Edits to an antibody Fv against Modifier of suppressor tRNAs

The target is Modifier of suppressor tRNAs, from Straboviridae.

Target sequence: MKTNVFLELFQSKSDICSEFNIPDECLDNVTIVLAFYEYENYSGDATVVYRDENGIFWHVEGGHCSCYGLEDQWDPIEIGDIEIFKEYSKRMTVGYYSFGSDSKTIYDLVFN

Starting Fv, numbered sequentially along each chain: VH: QITLKESGPTLVKPTQTLTLTCTVSGFSRYIGDVHWIRQPPGKALEWLGVIERRSEVEYNAAFMSRLTITKDNSKNQVVLTMNNMDPVDTATYYCARSLPLLPRLHYWGQGTLVTVSS VL: DIQMTQSPSSLSASVGDRVTITCKASQDIDNYLAWYQQKPGKAPKLLIYDATYLRTGVPDRFSGSGYGTDFTFTISSLQPEDIATYFCQQDYSRRLTFGQGTKLEIK

Modelled complex:
Amino acid sequence: MKTNVFLELFQSKSDICSEFNIPDECLDNVTIVLAFYEYENYSGDATVVYRDENGIFWHVEGGHCSCYGLEDQWDPIEIGDIEIFKEYSKRMTVGYYSFGSDSKTIYDLVFN
Amino acid sequence: QITLKESGPTLVKPTQTLTLTCTVSGFSRYIGDVHWIRQPPGKALEWLGVIERRSEVEYNAAFMSRLTITKDNSKNQVVLTMNNMDPVDTATYYCARSLPLLPRLHYWGQGTLVTVSS
Amino acid sequence: DIQMTQSPSSLSASVGDRVTITCKASQDIDNYLAWYQQKPGKAPKLLIYDATYLRTGVPDRFSGSGYGTDFTFTISSLQPEDIATYFCQQDYSRRLTFGQGTKLEIK
């Protein structure tokens, strides 16, 4: 499994915290698995997956038009352990603007 | 380990209202999406409905006129209410849990028998 | 609603036999199909998800295949503990539907 997969507008934990407007310390004790924030046609689309210190995976999604950002959209969904995350990741497509008709799943980006 | 347990077993009379409670435990933060499924004796499983993490509901169209699913997050409970019970509604009733966006049923309760009889 | 049609409705086979059960969807559901095993008096148990993937701890004699509308569940060498009813289930729609089940017995 890959970790620290930062794509497009997310290049660090600091970028995630800044764009979602959350305290920097919120991500101190987690491992970022995937962070992907893309912007096209005045719309933004963000995906963050992280693993906490107990080995539980979490998923955050965010999106906006040009008038808004990702503020107030930090609402992590509990996934589970790595086996549940593998199963979950196969259904989650990402990178609509970056990949177009070659849609990729979180699984494709993290396990391939 | 996530576990679910249905209340009962229950005997109701025709026309009465069934109320079943599903108690969910073993999750770290959220009870998840909770489904109700029933199985008449010797017959196929019938999906009744789901209540999702944010309390959005979806019902089987055949039952939606008499079916209500609610939850109490403070008690980790999901409640099924089914009005106007009939002998054909005699079945084992299950609650089951899925994750968000994975509506396959990883965790099932043991089931509870509901008998509808005069 | 998406209808799931299983065949056969019942099946009798000997220990060691290859067993095949089919499930047809009334519309294209991609690989959004699960297979369950239900032993008498017990709740169903998820065996296979997304048509082909075994859940952790499921013996490798179980397998699934298919995409779109036609799906197959196979037991490569039937064991006595495999006596159960098997169900397919689609999760392409928010309104879940099950196949009517296949009751598997030992000759």
């Amino acid at each position: 499994m890959k970790t620290n997969v930062f794509l497009e507008l997310f290049q660090s934990k600091s970028d995630i915290c800044s764009e979602f407007n959350i305290p920097d310390e919120c991500l101190d004790n987690v491992t970022i698995v995937l962070a992907f924030y893309e912007y096209e046609n005045y719309s933004g689309d963000a995906t963050v997956v992280y693993r906490d210190e107990n080995g539980i995976f979490w998923h955050v999604e965010g999106g906006h038009c040009s008038c808004y950002g990702l503020e107030d959209q930090w609402d992590p969904i509990e996934i589970g352990d790595i086996e549940i995350f593998k199963e979950y990741s196969k259904r989650m497509t990402v990178g609509y603007y970056s990949f177009g008709s070659d849609s990729k799943t979180i699984y494709d980006l993290v396990f391939n | 380990q996530i576990t679910l347990k249905e209340s009962g077993p229950t005997l109701v009379k025709p026309t009465q209202t069934l109320t079943l409670t599903c108690t969910v435990s073993g999750f770290s933060r959220y009870i998840g999406d909770v489904h109700w499924i029933r199985q008449p004796p010797g017959k196929a499983l019938e999906w009744l409905g789901v209540i999702e993490r944010r309390s959005e509901v979806e019902y089987n169209a055949a039952f939606m006129s008499r079916l209500t699913i609610t939850k109490d997050n403070s008690k980790n409970q999901v409640v099924l209410t089914m009005n106007n019970m009939d002998p054909v509604d005699t079945a084992t009733y299950y609650c089951a849990r899925s994750l968000p966006l994975l509506p396959r049923l990883h965790y099932w309760g043991q089931g509870t028998l509901v008998t509808v009889s005069s | 609603d998406i209808q799931m049609t299983q065949s056969p409705s019942s099946l009798s086979a000997s220990v060691g036999d290859r067993v095949t059960i089919t499930c047809k969807a009334s519309q294209d559901i991609d690989n959004y199909l699960a297979w369950y095993q239900q032993k008498p008096g017990k709740a169903p148990k998820l065996l296979i998800y997304d048509a082909t993937y075994l859940r952790t701890g499921v013996p490798d004699r179980f397998s699934g295949s298919g995409y779109g509308t036609d799906f197959t569940f196979t037991i490569s060498s039937l064991q006595p503990e495999d006596i159960a009813t098997y169900f397919c289930q689609q999760d392409y729609s928010r309104r879940l539907t099950f196949g009517q089940g296949t009751k598997l017995e030992i000759k």

All structures and binding outcomes described here are computed predictions, not measurements.

1. The first round makes heavy-chain R29→F + P100→W. In the starting design, R29 in CDR-H1 lies against target W58 and hydrogen-bonds through its backbone to target E78, while P100 in CDR-H3 rests on target I77. This variant's predicted binding is far weaker than that of the starting design, and both edits are dropped. No reliable binding pose emerges. The aromatic rings may be too bulky for these sites, but the effects of the two edits cannot be separated.

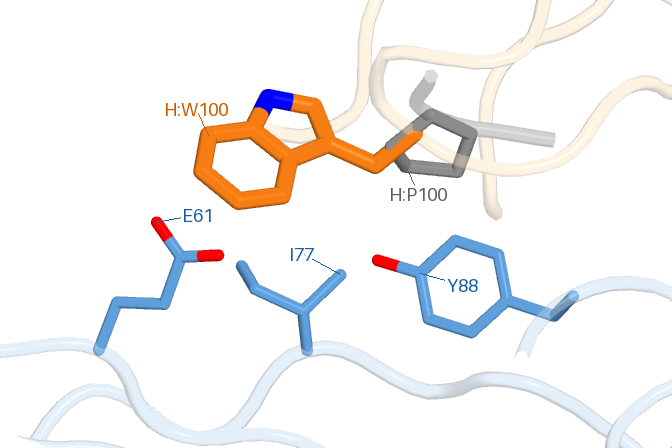
Heavy-chain P100→W, with the old side chain in gray, the new one in orange and target E61, I77 and Y88 in blue. Each close-up shows one of several predicted models, with close polar atoms joined by dashes; the description keeps to bonds found in a majority of the models.

2. Heavy-chain H106→Q replaces a CDR-H3 histidine that lies against target E87 and hydrogen-bonds to it. Under this variant, interaction with the target is predicted to be strongly disfavoured, so the starting design stands. The Fv can no longer be placed with confidence. Glutamine can also form hydrogen bonds, which suggests that the ring's shape and packing matter as well as its polarity.

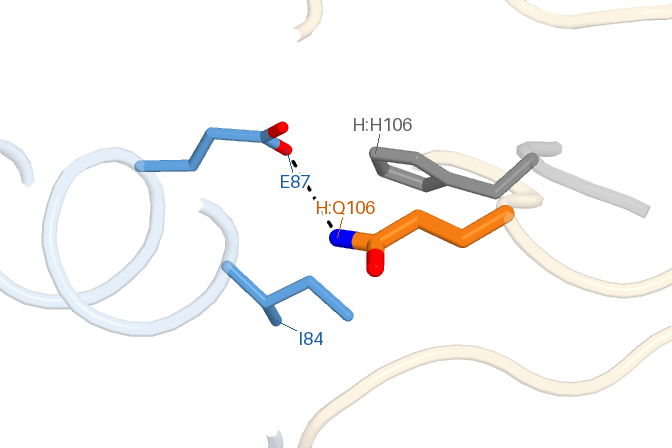
Heavy-chain H106→Q beside target I84 and E87.

3. Heavy-chain Y30→R alters a CDR-H1 tyrosine that only grazes target D75, P76 and E78. With this edit in the binder, predicted affinity falls, and the tyrosine is kept. R30 forms a salt bridge with target D75, heavy-chain R53 gains a hydrogen bond to that residue's backbone, and light-chain T56 meets target E83. These added contacts do not explain the loss.

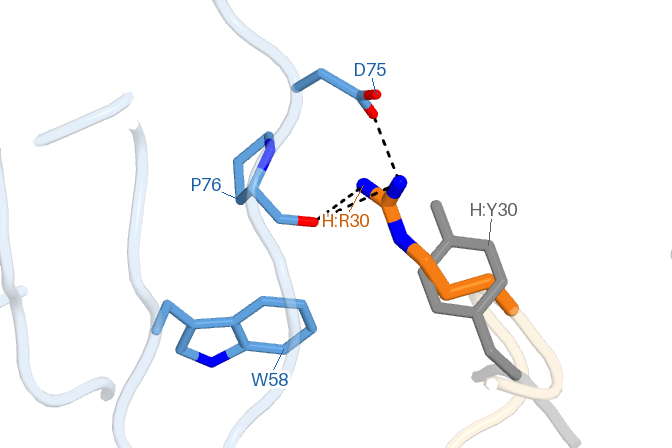
Heavy-chain Y30→R beside target W58, D75 and P76.

4. Heavy-chain L101→R + L102→I changes neighbouring leucines in CDR-H3. L101 touches target M92, and L102 sits against target E87, Y88 and R91. The prediction reads as a probable gain in affinity, and this variant becomes the best design so far. R101 keeps the M92 contact and adds a salt bridge to target E61, while I102 fits against target Y88, R91 and M92. Heavy-chain P100 also reaches target Y88, and light-chain T56 meets target E83. The new charge pair, a better fit of the branched isoleucine, or both could account for the gain.

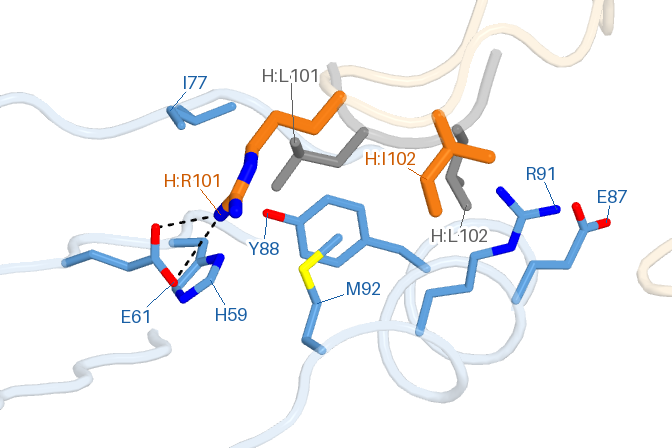
Heavy-chain L101→R + L102→I among target residues including E61, Y88, R91 and M92.

5. This round makes heavy-chain S28→T + R104→N. S28 in CDR-H1 brushes target I56, W58 and E78; R104 in CDR-H3 forms a salt bridge with target E87 but lies near the like-charged target R91. With these edits, the target is expected to be held about as tightly as by the best design so far, and neither is carried forward. T28 only skims E78, N104 hydrogen-bonds to E87, and heavy-chain R101 loses its contact with target M92. Relief of the repulsion from R91 may offset the lost salt bridge.

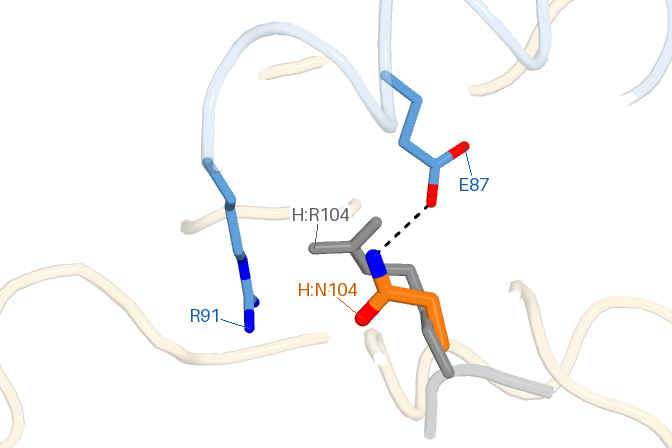
Heavy-chain R104→N beside target E87 and R91.

6. Light-chain Y53→D replaces a CDR-L2 tyrosine that leans on K90 in a target helix. The variant's predicted binding is on par with that of the best design so far, and Y53 stays. D53 forms a salt bridge with K90. Lysine offers both a hydrocarbon stem and a charged tip, and engaging either appears to be worth about the same here.

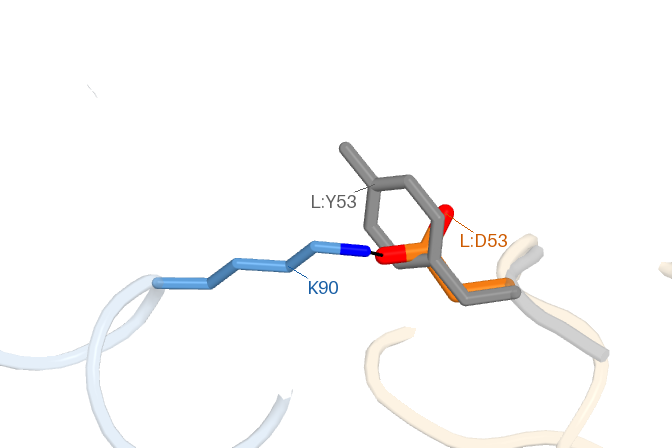
Light-chain Y53→D beside target K90.

7. Heavy-chain I102→T changes the isoleucine seated against target Y88, R91 and M92. Interaction is predicted to be strongly disfavoured under this variant, which is discarded. The modelling yields no dependable pose. Threonine is branched like isoleucine but is smaller and carries a hydroxyl, so this patch probably needs a larger, fully nonpolar side chain, as both leucine and isoleucine provide.

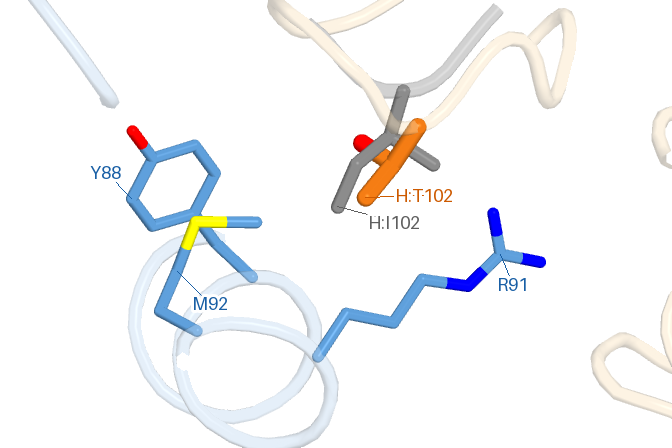
Heavy-chain I102→T beside target Y88, R91 and M92.

8. Heavy-chain R53→H replaces a CDR-H2 arginine that forms a salt bridge with target D75. With histidine in place, predicted affinity roughly holds, and the best design so far is unchanged. H53 makes no lasting contact with the target, and light-chain T56 leaves target E83, while heavy-chain R54 gains a hydrogen bond to the backbone of D75. Either the salt bridge contributes little or the neighbouring arginine compensates for it.

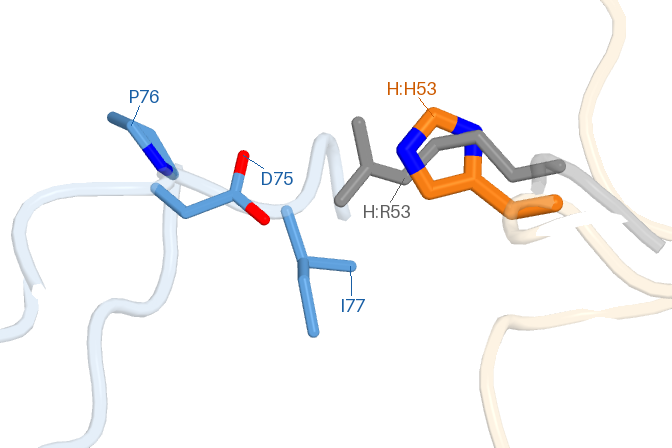
Heavy-chain R53→H beside target D75, P76 and I77.

9. Heavy-chain P100→M replaces the proline that now rests on target I77 and Y88. The computed result points to a large loss in affinity, so P100 stays. No pose is trustworthy enough to assign new contacts. Because methionine is also nonpolar, hydrophobicity alone seems insufficient; proline's compact ring and restricted backbone may hold CDR-H3 in a shape that fits the target.

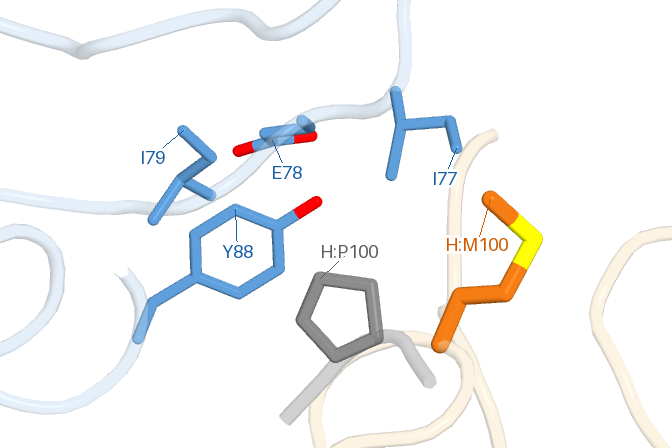
Heavy-chain P100→M, laid onto the earlier design's pose, with target I77, E78, I79 and Y88.

10. Heavy-chain H106→Q is now made in the design carrying R101 and I102, where the histidine touches target I84 and E87 and hydrogen-bonds to E87. Should the edit be adopted, the target is expected to be held far more weakly, so H106 is kept. The Fv takes a different pose, with Q106 hydrogen-bonding to the backbone of target E78. Together with round 2, this suggests that the histidine helps locate the binder on the target helix.

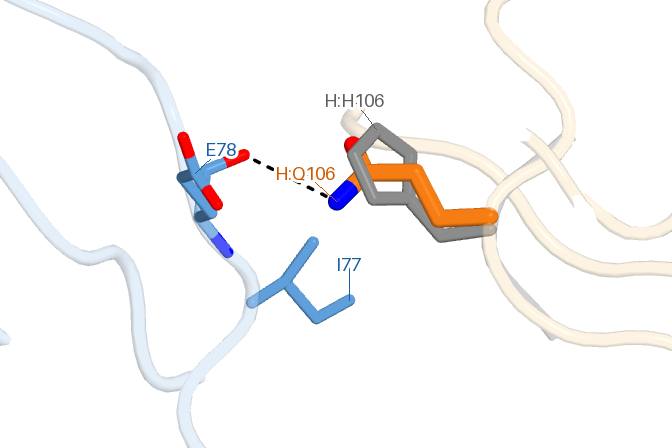
Heavy-chain H106→Q, with the old binder laid onto the new pose, beside target I77 and E78.

11. Heavy-chain R29→V replaces the arginine that lies on target W58 and bonds through its backbone to target E78. This variant's predicted binding is weaker than that of the best design so far, and it is set aside. V29 has no persistent target contact; heavy-chain P100 also loses target Y88, and heavy-chain H106 loses target I84. Valine is probably too short to cover the tryptophan ring as arginine does, and the loosening appears to spread to CDR-H3.

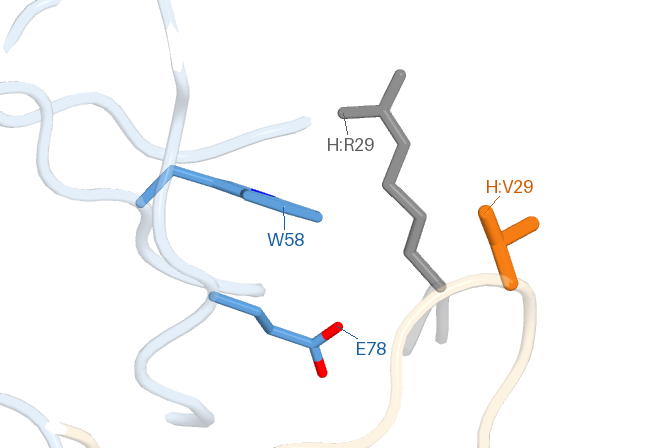
Heavy-chain R29→V beside target W58 and E78.

12. Heavy-chain R29→G + R104→Y removes both the arginine at target W58 and E78 and the arginine paired with target E87 near R91. Under this variant, interaction is predicted to be disfavoured, and neither edit is kept. G29 scarcely reaches E78, and Y104 lies against R91 without the salt bridge. Heavy-chain Y30 and P100 lose target W58 and Y88, respectively, and heavy-chain L99 moves from target I84 to I79. Round 11 makes the loss of R29 a plausible cause, although Y104 may contribute.

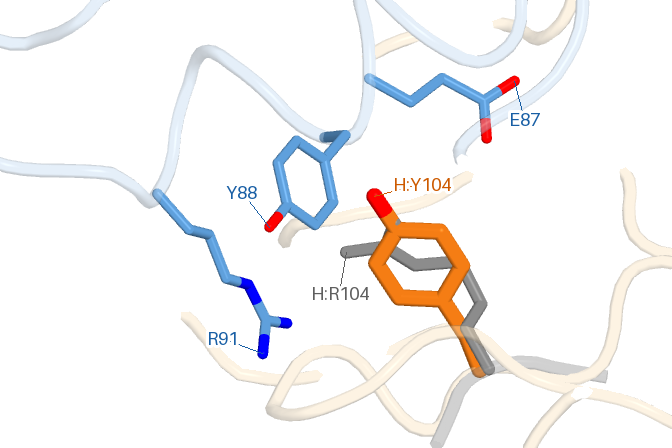
Heavy-chain R104→Y beside target E87, Y88 and R91.

13. Heavy-chain P100→H returns to the proline touching target I77 and Y88. When histidine is put here, predicted affinity falls, and the proline is retained. H100 keeps the I77 contact but loses Y88. A larger, polar ring probably suits this nonpolar site less well and, like the methionine and tryptophan tried earlier, lacks proline's backbone constraint.

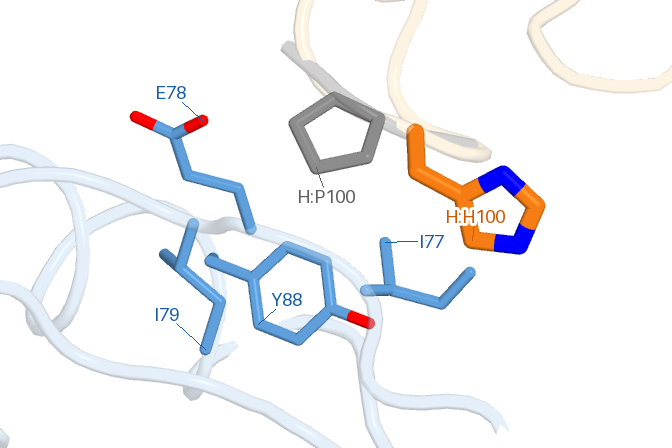
Heavy-chain P100→H beside target I77, E78, I79 and Y88.

14. Heavy-chain S28→Y replaces the CDR-H1 serine that makes only glancing contact with target I56, W58 and E78. The prediction indicates a probable gain in affinity, and the variant becomes the best design so far. Y28 hydrogen-bonds to target D52 and N54 and lies against target N54, I56, W58 and E78. Heavy-chain Y30 gains packing and a backbone hydrogen bond with E78, and heavy-chain R53 reaches target I77, although heavy-chain H106 loses target I84. The ring likely covers a strand surface that serine and threonine are too small to span, while placing its hydroxyl near polar partners.

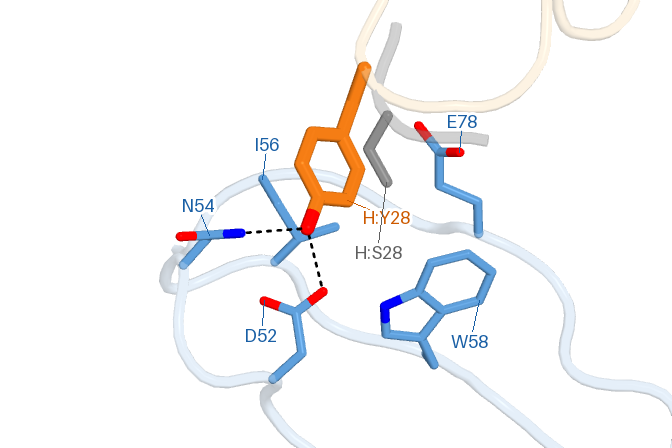
Heavy-chain S28→Y among target D52, N54, I56, W58 and E78.

15. Heavy-chain R29→G, made alone in the Y28 design, replaces the residue that still rests on target W58 and bonds through its backbone to target E78. With this edit, the target is expected to be held far more weakly, so R29 remains. The pose shifts, leaving G29 in faint contact with target G63 and H64. Heavy-chain Y28 loses its bond to target D52, and heavy-chain Y30 and R53 lose target W58 and I77, respectively. Glycine's flexibility and lack of a side chain probably unsettle CDR-H1 as a whole.

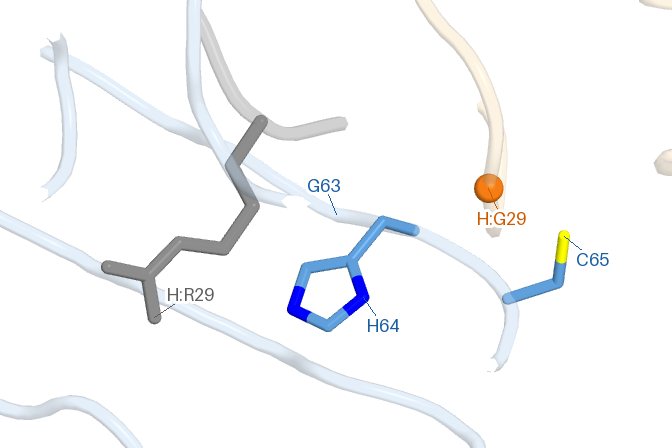
Heavy-chain R29→G, with the old binder laid onto the new pose, beside target G63, H64 and C65.

16. Heavy-chain R101→G removes the side chain that pairs with target E61 and touches target M92. The variant's predicted binding is on par with that of the best design so far, which keeps R101. G101 makes no stable contact, while heavy-chain L99 gains one with target Y88. The salt bridge thus appears dispensable. This hints that I102 mattered more in round 4, though L102→I is never tested alone.

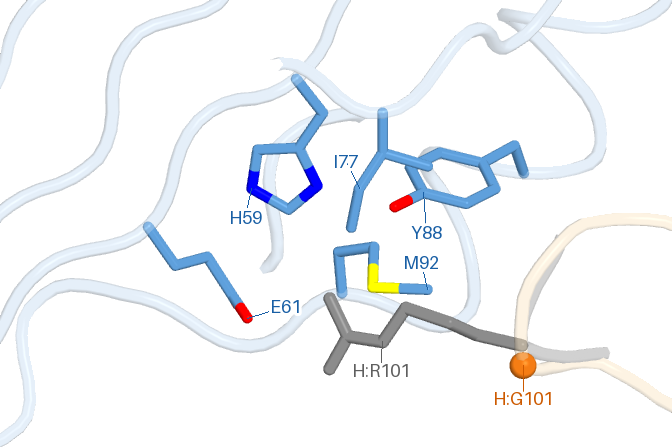
Heavy-chain R101→G among target H59, E61, I77, Y88 and M92.

17. Light-chain D50→L replaces a CDR-L2 aspartate that forms a salt bridge with target R91. Interaction is predicted to be strongly disfavoured under this variant, and D50 stays. The Fv adopts another pose, with L50 against target I84 and Y88. Leucine cannot balance the charge of R91 and may prefer nonpolar surface, which suggests that the salt bridge helps set the binder's orientation.

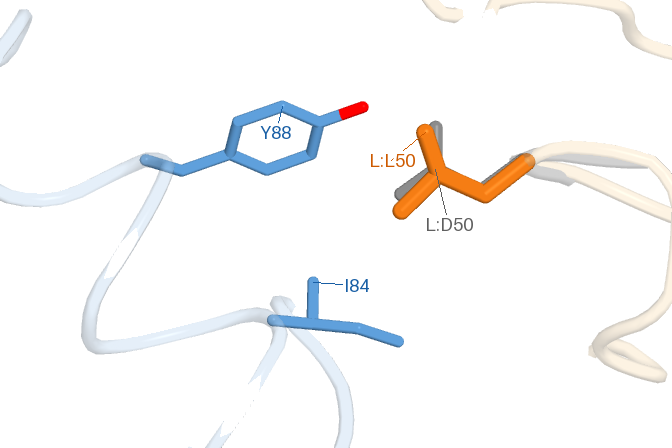
Light-chain D50→L, with the old binder laid onto the new pose, beside target I84 and Y88.

The best design overall comes from round 14 and carries heavy-chain S28→Y + L101→R + L102→I. It is predicted to bind far better than the starting design, and its interface is modelled with confidence.

Final Fv: VH: QITLKESGPTLVKPTQTLTLTCTVSGFYRYIGDVHWIRQPPGKALEWLGVIERRSEVEYNAAFMSRLTITKDNSKNQVVLTMNNMDPVDTATYYCARSLPRIPRLHYWGQGTLVTVSS VL: DIQMTQSPSSLSASVGDRVTITCKASQDIDNYLAWYQQKPGKAPKLLIYDATYLRTGVPDRFSGSGYGTDFTFTISSLQPEDIATYFCQQDYSRRLTFGQGTKLEIK

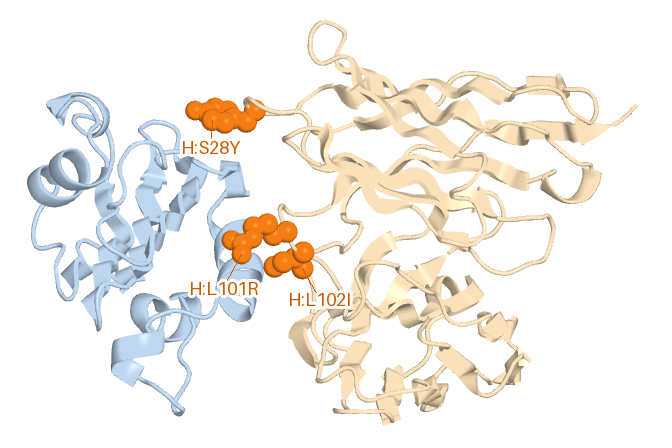
The final complex, with the target in pale blue, the binder in pale orange and the side chains that differ from the start as orange spheres.

The predictions favour a binder that engages both the target's strands around W58 and E78 and its helix around E87, Y88 and R91. On the strands, they favour tyrosine at heavy-chain 28 for packing and hydrogen bonding, arginine at 29 to lie on W58, and tyrosine at 30. In CDR-H3, they favour a compact proline at heavy-chain 100 against target I77 and Y88, a nonpolar isoleucine at 102 against target Y88, R91 and M92, and histidine at 106 to bond with target E87. An acidic side chain at light-chain 50 is preferred opposite target R91. Heavy-chain 53, 101 and 104 and light-chain 53 each accept at least one replacement with little predicted change, so not every salt bridge carries the interface, and adding one is no guarantee of a gain. The changes to avoid are shortening heavy-chain 29, putting arginine at heavy-chain 30, enlarging heavy-chain 100, making heavy-chain 102 small and polar, exchanging heavy-chain H106 for glutamine, and making light-chain 50 nonpolar.